Mutations in a minibinder against a cyclic nucleotide-binding domain-containing protein from Actinomycetota bacterium

Target sequence: MTTQIGLFRNARHVRDLAPGEVLFTVGDHGDAMFSVLEGSISLLDGDRLVEAVGPGGIIGELVLVEPGPRSLHAVATAPTRVAVVGEQEFHFLVQEHPSFALSVMKVMAERLRRNDATARGATPPASA

Starting binder sequence: QSRIYIFFFKNFKDFLRAYRQGVSREEIKEIFRRKAGLDDEKSEAEKRIFDEVFEEVWEYLRQ

This is the structural model for those sequences.
């Protein structure tokens, strides 16, 4: 999943993470999404790698639809920098770049479709 | 313009749910046009933007 990284080159709300540092964990209250500017964030369900997100990718977008608990762990696997995008910043970005909303919706759809395929048990004969 | 894009973003989970339940394209479009406040008397500019964003979202999901 990729978002155009140039939208955030002058971002003022930035967070740096060392390898192994947790961006958020399951159950944390979230009201912002993040865009990876440098490095890599792994999204984990327990010990299972769901997705590795590199530069241009976004993380935690569902809480911008409806704030609430995080459903995955997000951990840096390299020196990482992320832009922090709360609701007001998201609205500002969409005002300046309307297609940004479409790109985030596409990420949401891909993740939801992927989760449905996994949950509906495209299960091999040996249980998944 | 951004109002319509924000509308689709905020309502995307409901849109996707209806899509997955097999609700027809035309019915989904009408439901969400009403939800966006774009019934019969809205400006053509907003209706056009709505239709364009709807088509992009629909085509992406249908791929």
């Amino acid at each position: 999943m990729t978002t155009q990284i140039g939208l955030f080159r002058n971002a003022r709300h930035v967070r740096d993470l060392a390898p192994g540092e947790v961006l958020f964990t399951v159950g944390d209250h979230g009201d912002a999404m993040f865009s990876v500017l440098e490095g890599s964030i792994s999204l984990l369900d327990g010990d299972r790698l769901v997705e590795a997100v590199g530069p241009g990718g976004i993380i935690g977008e569902l809480v911008l639809v409806e704030p609430g608990p995080r459903s995955l762990h997000a951990v840096a696997t390299a020196p990482t920098r992320v832009a922090v995008v709360g609701e007001q910043e998201f609205h500002f970005l969409v005002q300046e770049h309307p297609s940004f909303a479409l790109s985030v919706m596409k990420v949401m759809a891909e993740r939801l479709r992927r989760n449905d395929a996994t949950a509906r048990g495209a299960t091999p004969p040996a249980s998944a | 313009q951004s109002r319509i894009y924000i509308f689709f973003f905020k309502n995307f989970k409901d849109f996707l749910r209806a899509y997955r339940q097999g609700v027809s394209r035309e019915e989904i479009k009408e439901i969400f046009r009403r939800k966006a406040g774009l019934d019969d008397e809205k400006s053509e500019a907003e209706k056009r933007i709505f239709d364009e964003v709807f088509e992009e979202v629909w085509e992406y999901l249908r791929q």

Nothing was tested in the laboratory; all structures and effects on binding are model predictions.

Trial 1. The starting design, the first template, received K10Y. Binder K10, in helix 1, had formed a salt bridge with target E87 and a hydrogen bond to the backbone of target L64. Put simply, K10Y was predicted to make the binder hold the target far less tightly. The variant could not be placed reliably, so its contacts were unknown. Tyrosine lacks the charge for the salt bridge, though its bulky, polar tip may also have fitted poorly.

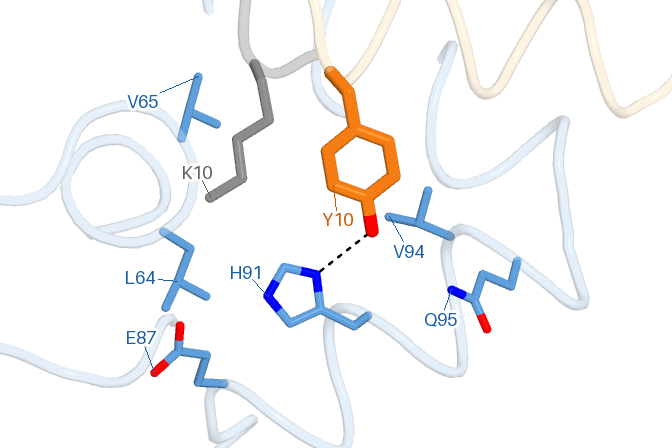
K10Y (old side chain gray, new orange) with target residues in blue, including L64 and E87. The close-ups each come from a single predicted structure, whose polar contacts are dashed; the text goes by what most predictions agree on, which may be fewer bonds.

Trial 2. F8M+F9K altered neighbors in helix 1. Binder F8 had rested on target M105, and F9 on target L64, V65, F90, V104 and M108. After F8M+F9K, the predicted affinity was much lower. No dependable binding mode emerged. Placing a charge in the hydrophobic pocket around position 9 was the likely cost, although F8M was not tested separately.

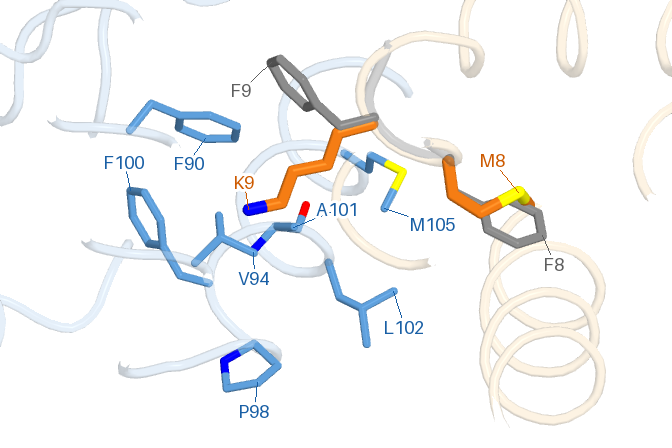
F8M+F9K laid onto the template's pose, with target F90, A101 and M105.

Trial 3. F9I+K13R replaced the same pocket phenylalanine and binder K13, which had only grazed target M108. The pair was judged a loser for predicted binding. I9 contacted target F90, A101 and M105, and R13 formed a salt bridge with target E66, while binder K10 lost its bridge to target E87. The shorter, branched isoleucine probably filled the pocket less well than the ring.

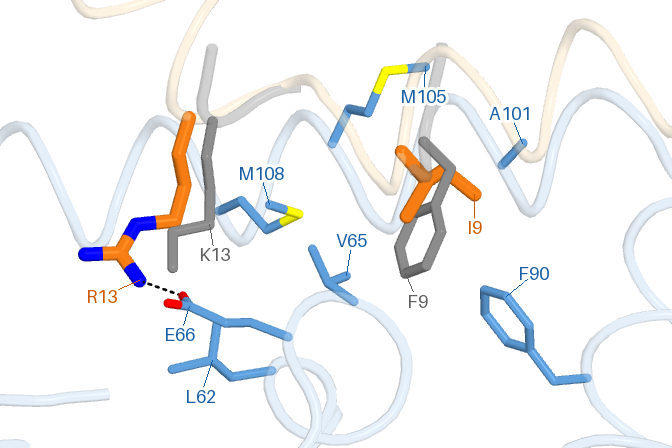
F9I+K13R with target V65, E66, F90, A101 and M105.

Trial 4. Y5F+F8W changed two aromatic residues in helix 1. Binder Y5 had lain against target P98, A101 and L102, and F8 against target M105. The computed result was weaker binding. F5 touched target V94, P98 and A101, W8 stayed on target M105, and binder Y60 lost its hydrogen bond to the backbone of target K106. The larger tryptophan found no new partner, but either mutation could have caused the decline.

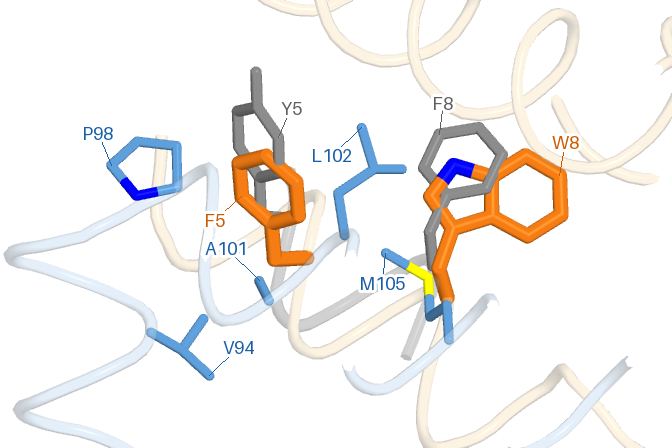
Y5F+F8W with target V94, P98, A101, L102 and M105.

Trial 5. Q1S+Y5H combined a change at binder Q1, which had brushed target P98, with another replacement of the tyrosine on target P98, A101 and L102. When these were introduced, the modelled complex was tighter, and the variant became the template. S1 had no lasting contact, and H5 retained target P98 and L102. Binder K13 gained packing on target V65 and a salt bridge with E66, while binder Y60 exchanged its hydrogen bond to target K106 for a backbone hydrogen bond with R113. The gains lay away from both mutations, suggesting a small adjustment of the whole binder.

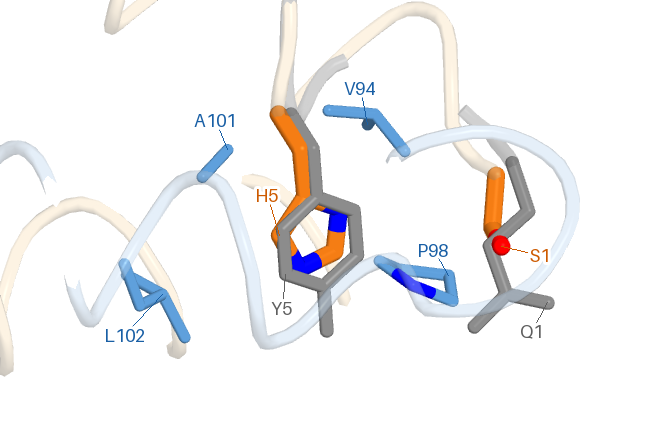
Q1S+Y5H with target V94, P98, A101 and L102.

Trial 6. K10M+L61K removed the lysine bonded to target L64 and E87, along with binder L61, which had packed from helix 3 onto target A109. The variant's predicted binding underperformed the template. M10 only skimmed target L64 and V65, K61 hardly reached target R113, and binder K13 no longer packed on target V65. Both positions seemed to give up useful contacts without replacing them.

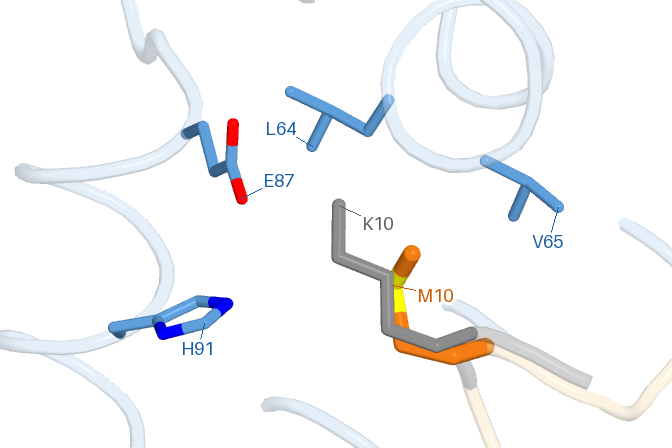
K10M with target L64, V65, E87 and H91.

Trial 7. I6V+Y60K altered binder I6, which had contacted target H91 and V94, and Y60, which had covered target L102, M105 and K106 besides bonding with R113. In short, the binder was predicted to hold far less tightly. V6 kept the same partners, but K60 made only glancing contact with target K106 and R113, and binder K13 again left target V65. Lost packing and repulsion between positive charges at position 60 were plausible causes, though I6V may have contributed.

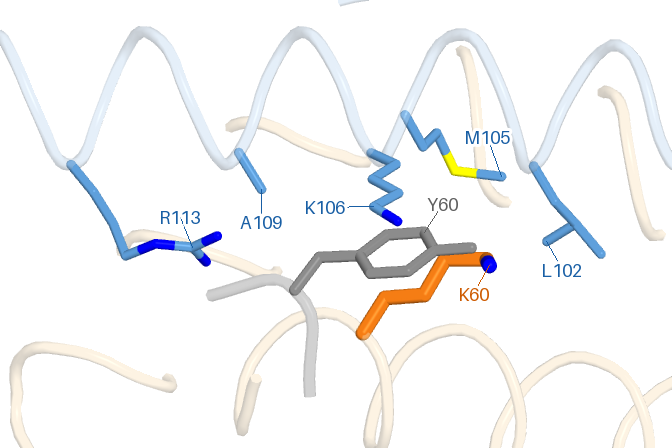
Y60K with target L102, M105, K106 and R113.

Trial 8. F9L+L16V shortened two side chains in helix 1. Binder F9 had occupied its pocket, now including target M105, and L16 had touched target L112. Afterward, the predicted affinity was about the same, and the template was retained. L9 contacted target F90, A101, V104 and M105, and V16 still reached target L112. Binder K10 lost both polar interactions and I6 left target H91, while binder H5 gained target A101 and K13 packed on target E66. These changes may have offset one another.

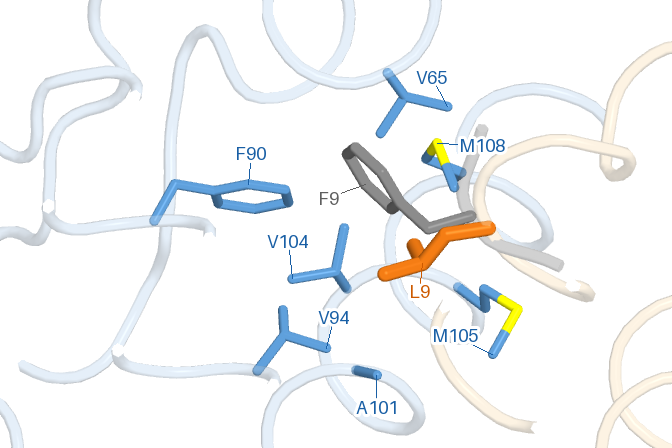
F9L with target V65, F90, A101, V104 and M105.

Trial 9. Y60E+L61V changed adjacent residues of helix 3, where binder Y60 had lain over target L102, M105 and K106, and L61 on target A109. The pair was rated roughly neutral for predicted binding and was not adopted. E60 kept target K106 and the backbone hydrogen bond with R113, while V61 scarcely touched target R113. A negative charge near these basic residues may have compensated for the reduced packing, although no salt bridge appeared.

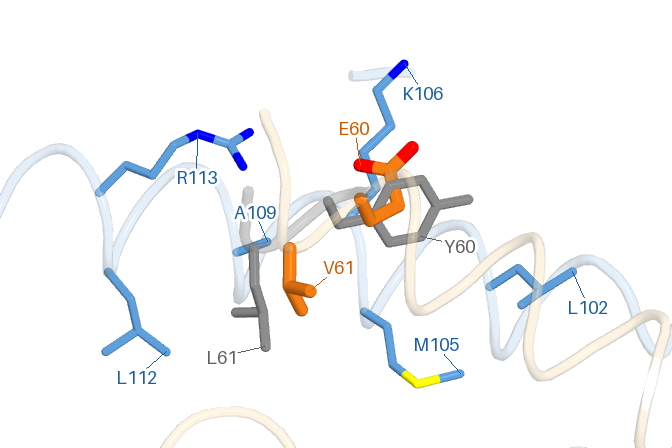
Y60E+L61V with target M105, K106, A109 and R113.

Trial 10. F12S+E56Q replaced binder F12, which had spanned target M105, M108 and A109 from helix 1, and E56, which had rested on target L102 from helix 3. Computation gave much weaker binding. S12 reached only target M105, whereas Q56 preserved the contact with L102. Removing the ring probably left a hydrophobic patch uncovered, making F12S the likelier cause.

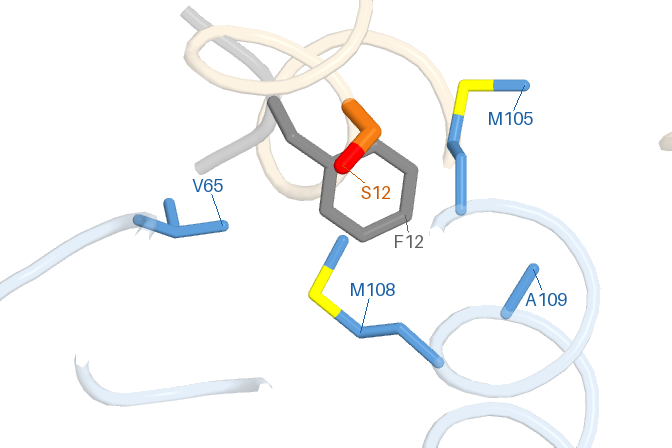
F12S with target V65, M105, M108 and A109.

Trial 11. S1K+F9M changed binder S1, which had no persistent partner, and F9, seated among target L64, V65, F90, V104, M105 and M108. With both introduced, the complex was predicted to be far weaker. The variant had no well-defined position on the target. Flexible methionine may have been a poor substitute for a rigid, flat ring, but an effect of S1K could not be excluded.

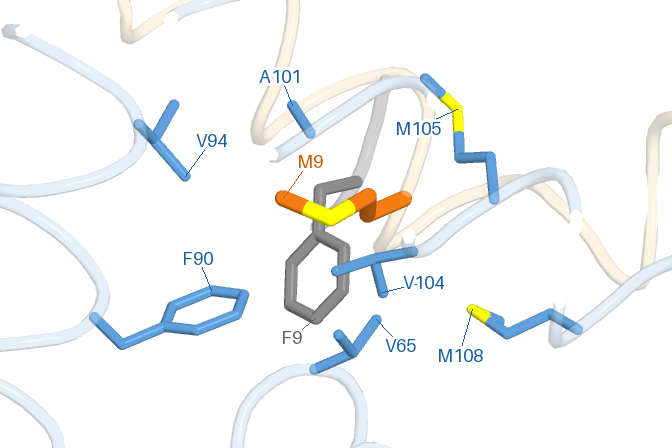
F9M with target V65, F90, V104, M105 and M108.

Trial 12. K10F alone replaced the binder lysine that had paired with target E87 and the backbone of L64. The variant's predicted binding roughly paralleled the template, which was kept. F10 packed against target E87, F90 and H91, and binder K13 gained packing on target E66. Aromatic packing apparently made up for the polar interactions, so the charge was not indispensable. The contacts did not explain the contrast with K10Y, which carried an extra hydroxyl and was made on an earlier template.

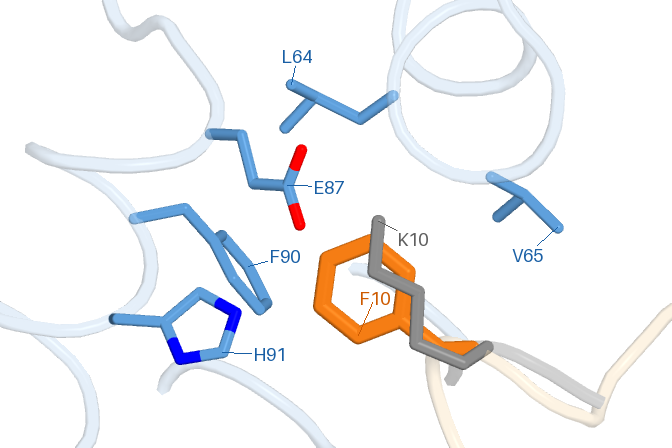
K10F with target L64, E87, F90 and H91.

Trial 13. Y60I replaced the binder tyrosine that had packed on target L102, M105 and K106 and made a backbone hydrogen bond with R113. Put simply, the binder was predicted to hold more tightly, and this variant became the template. I60 retained all those interactions, while binder F9 lost target M105 and K13 lost its salt bridge with target E66. A compact hydrophobic side chain may have fitted more comfortably, but the contacts did not account for the gain.

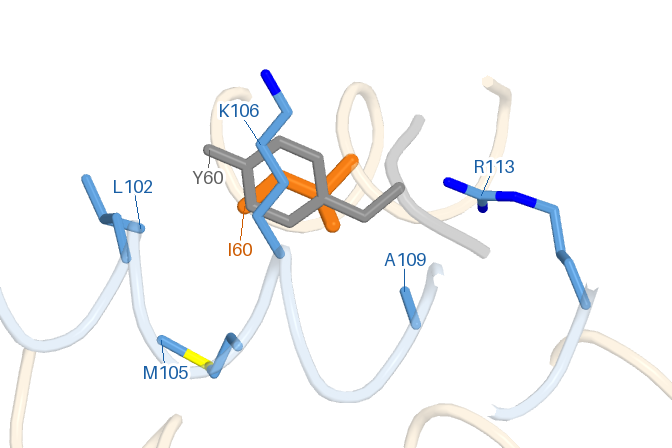
Y60I with target L102, M105, K106 and R113.

Trial 14. F9L+K10L replaced both the binder's pocket phenylalanine and the lysine bonded to target L64 and E87. After this change, the computed affinity was much lower. L9 contacted target V65, F90, A101, V104 and M105, but L10 only brushed target L64 and V65. Binder S2 left target V94 and I6 left H91, although binder K13 gained packing and a salt bridge with target E66. Leucine at position 10 seemed to offer neither lysine's bonds nor phenylalanine's packing.

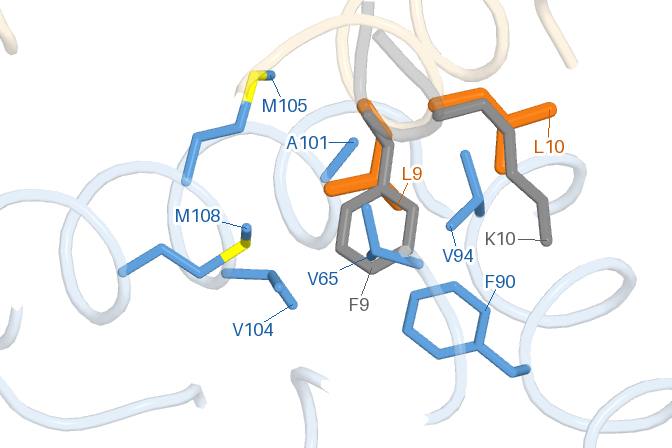
F9L+K10L with target V65, F90, A101, V104 and M105.

Trial 15. F9L was made alone, removing the ring that had contacted target L64, V65, F90, V104 and M108. It was judged a loser for predicted binding. L9 gave up target L64 and M108 for A101 and M105, and binder K10 lost both polar interactions. Binder H5 moved from target L102 to A101, K13 bridged to target E66, and R20 packed on target D116. Leucine apparently seated helix 1 differently, at a cost not evident in trial 8, where L16V accompanied it on another template. The larger drop in trial 14 implied a further penalty from K10L.

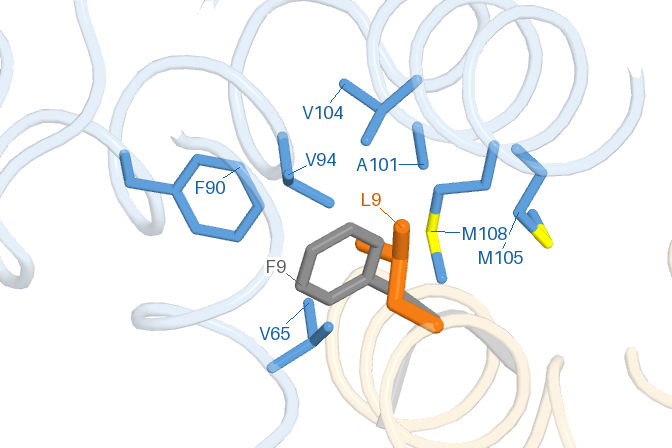
F9L with target V65, F90, A101, M105 and M108.

Trial 16. K13L+L16V altered binder K13, by now only loosely touching target L62 and V65, and L16, which had lain on target L112. The computed outcome was tighter binding, and the variant became the template. L13 packed on target L62, V65 and E66, and V16 kept target L112. Leucine probably suited this largely hydrophobic patch better than lysine, but L16V may have shared in the gain.

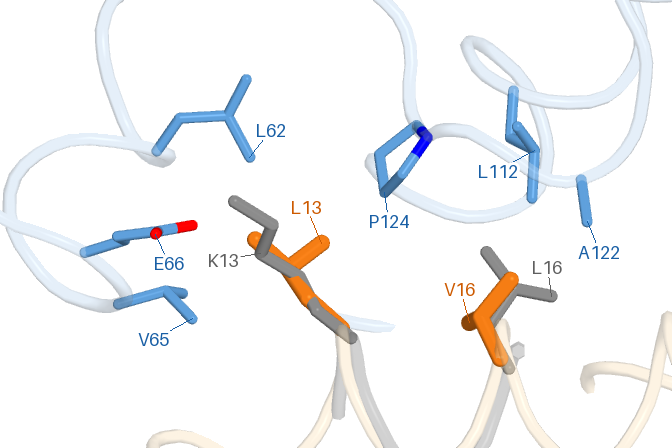
K13L+L16V with target L62, V65, E66 and L112.

Trial 17. F32M+E56T changed binder F32, in helix 2 with no regular target contact, and E56, which had touched target L102. When these were introduced, the modelled complex was about as tight as before, and the template stood. M32 remained outside the interface and T56 kept target L102, although binder I60 lost target L102 and M105. Position 56 appeared not to need its charge.

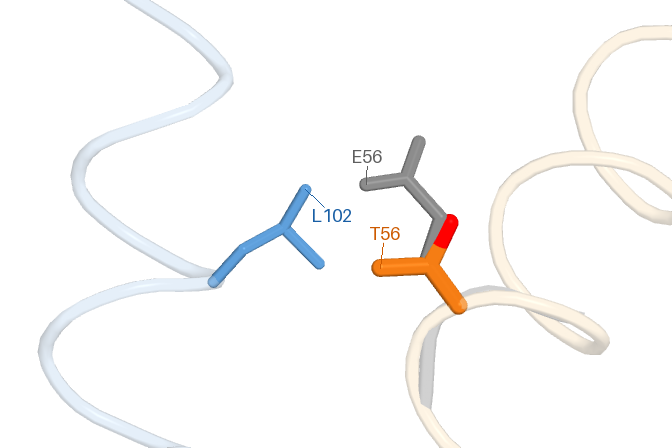
E56T with target L102.

Trial 18. F9G+Q63D removed the side chain from the target pocket and changed terminal binder Q63, which had grazed target K106 and R113. The variant's predicted binding fell far short of the template. G9 hardly touched target V65, M105 and M108, and D63 remained marginal at target R113. Binder K10 lost its hydrogen bond to target L64, and I60 left target L102. Glycine probably both emptied the pocket and destabilized helix 1.

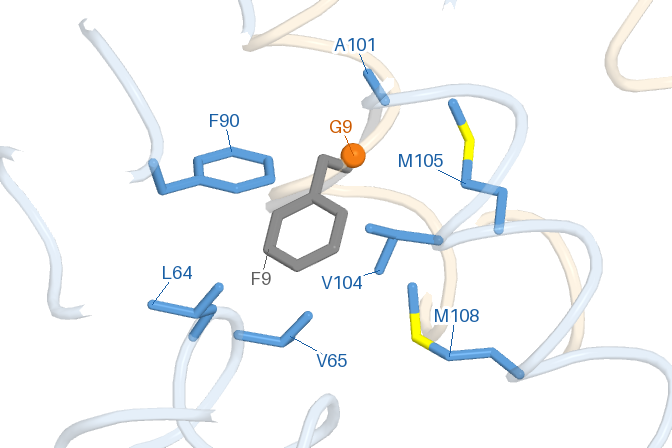
F9G with target L64, V65, F90, V104 and M108.

Trial 19. F9L+E56W again replaced the pocket phenylalanine, together with the binder glutamate on target L102. In short, the binder was predicted to hold less tightly. L9 contacted target F90, V94, A101, V104 and M105, while W56 packed only on target L102. Binder H5 gained target A101 and I60 gained A109, but S2, I6 and K10 lost target V94, H91 and E87, respectively. The resemblance to trials 14 and 15 suggested that F9L had again shifted helix 1.

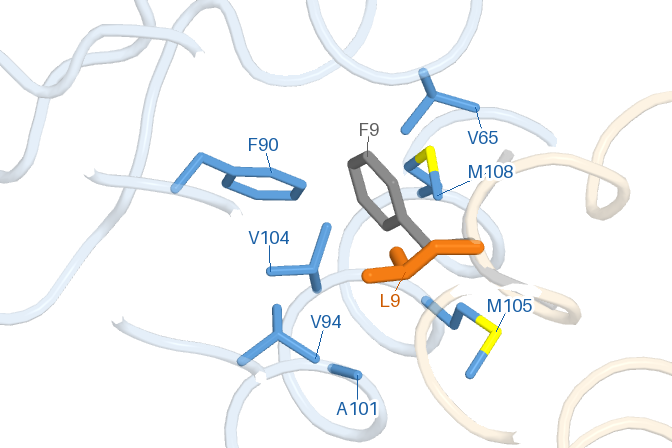
F9L with target F90, V94, A101, V104 and M105.

The best design came from trial 16 and carried Q1S+Y5H+K13L+L16V+Y60I. It was predicted to bind far better than the starting design, with a confidently modelled interface.

Final binder sequence: SSRIHIFFFKNFLDFVRAYRQGVSREEIKEIFRRKAGLDDEKSEAEKRIFDEVFEEVWEILRQ

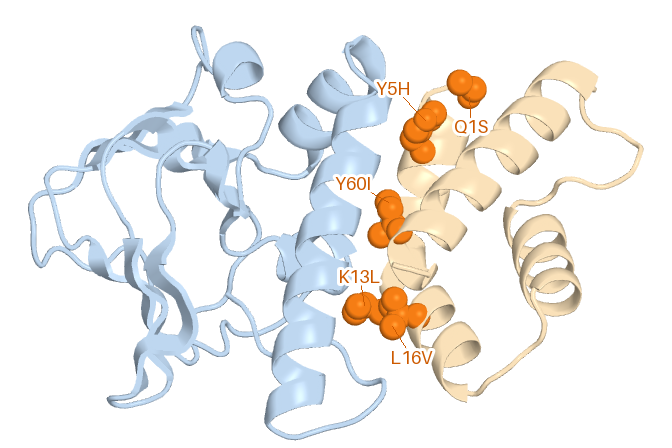
The final complex, with the target pale blue, the binder pale orange and side chains differing from the start as orange spheres.

Overall, the predictions favored a hydrophobic face on binder helix 1, supported by helix 3. Phenylalanine was preferred at position 9, against target L64, V65, F90, V104 and M108; no variant replacing it improved on its template. The best design also kept F12 across target M105, M108 and A109, and gained L13 against target L62, V65 and E66. Position 10 favored lysine for target E87 and the L64 backbone, with phenylalanine a comparable alternative. Compact isoleucine was preferred at position 60, over target L102, M105 and K106.

Around this core, binder S2, H5 and I6 covered the stretch from target H91 to L102, F8 and V57 met target M105, V16 met target L112, and R20 paired with target D116. Position 56 seemed more tolerant. The predictions argued against small, flexible or charged residues at position 9, serine at 12, tyrosine, methionine or leucine at 10, and lysine at 60 or 61 near target K106 and R113, although most of these warnings rested on paired mutations.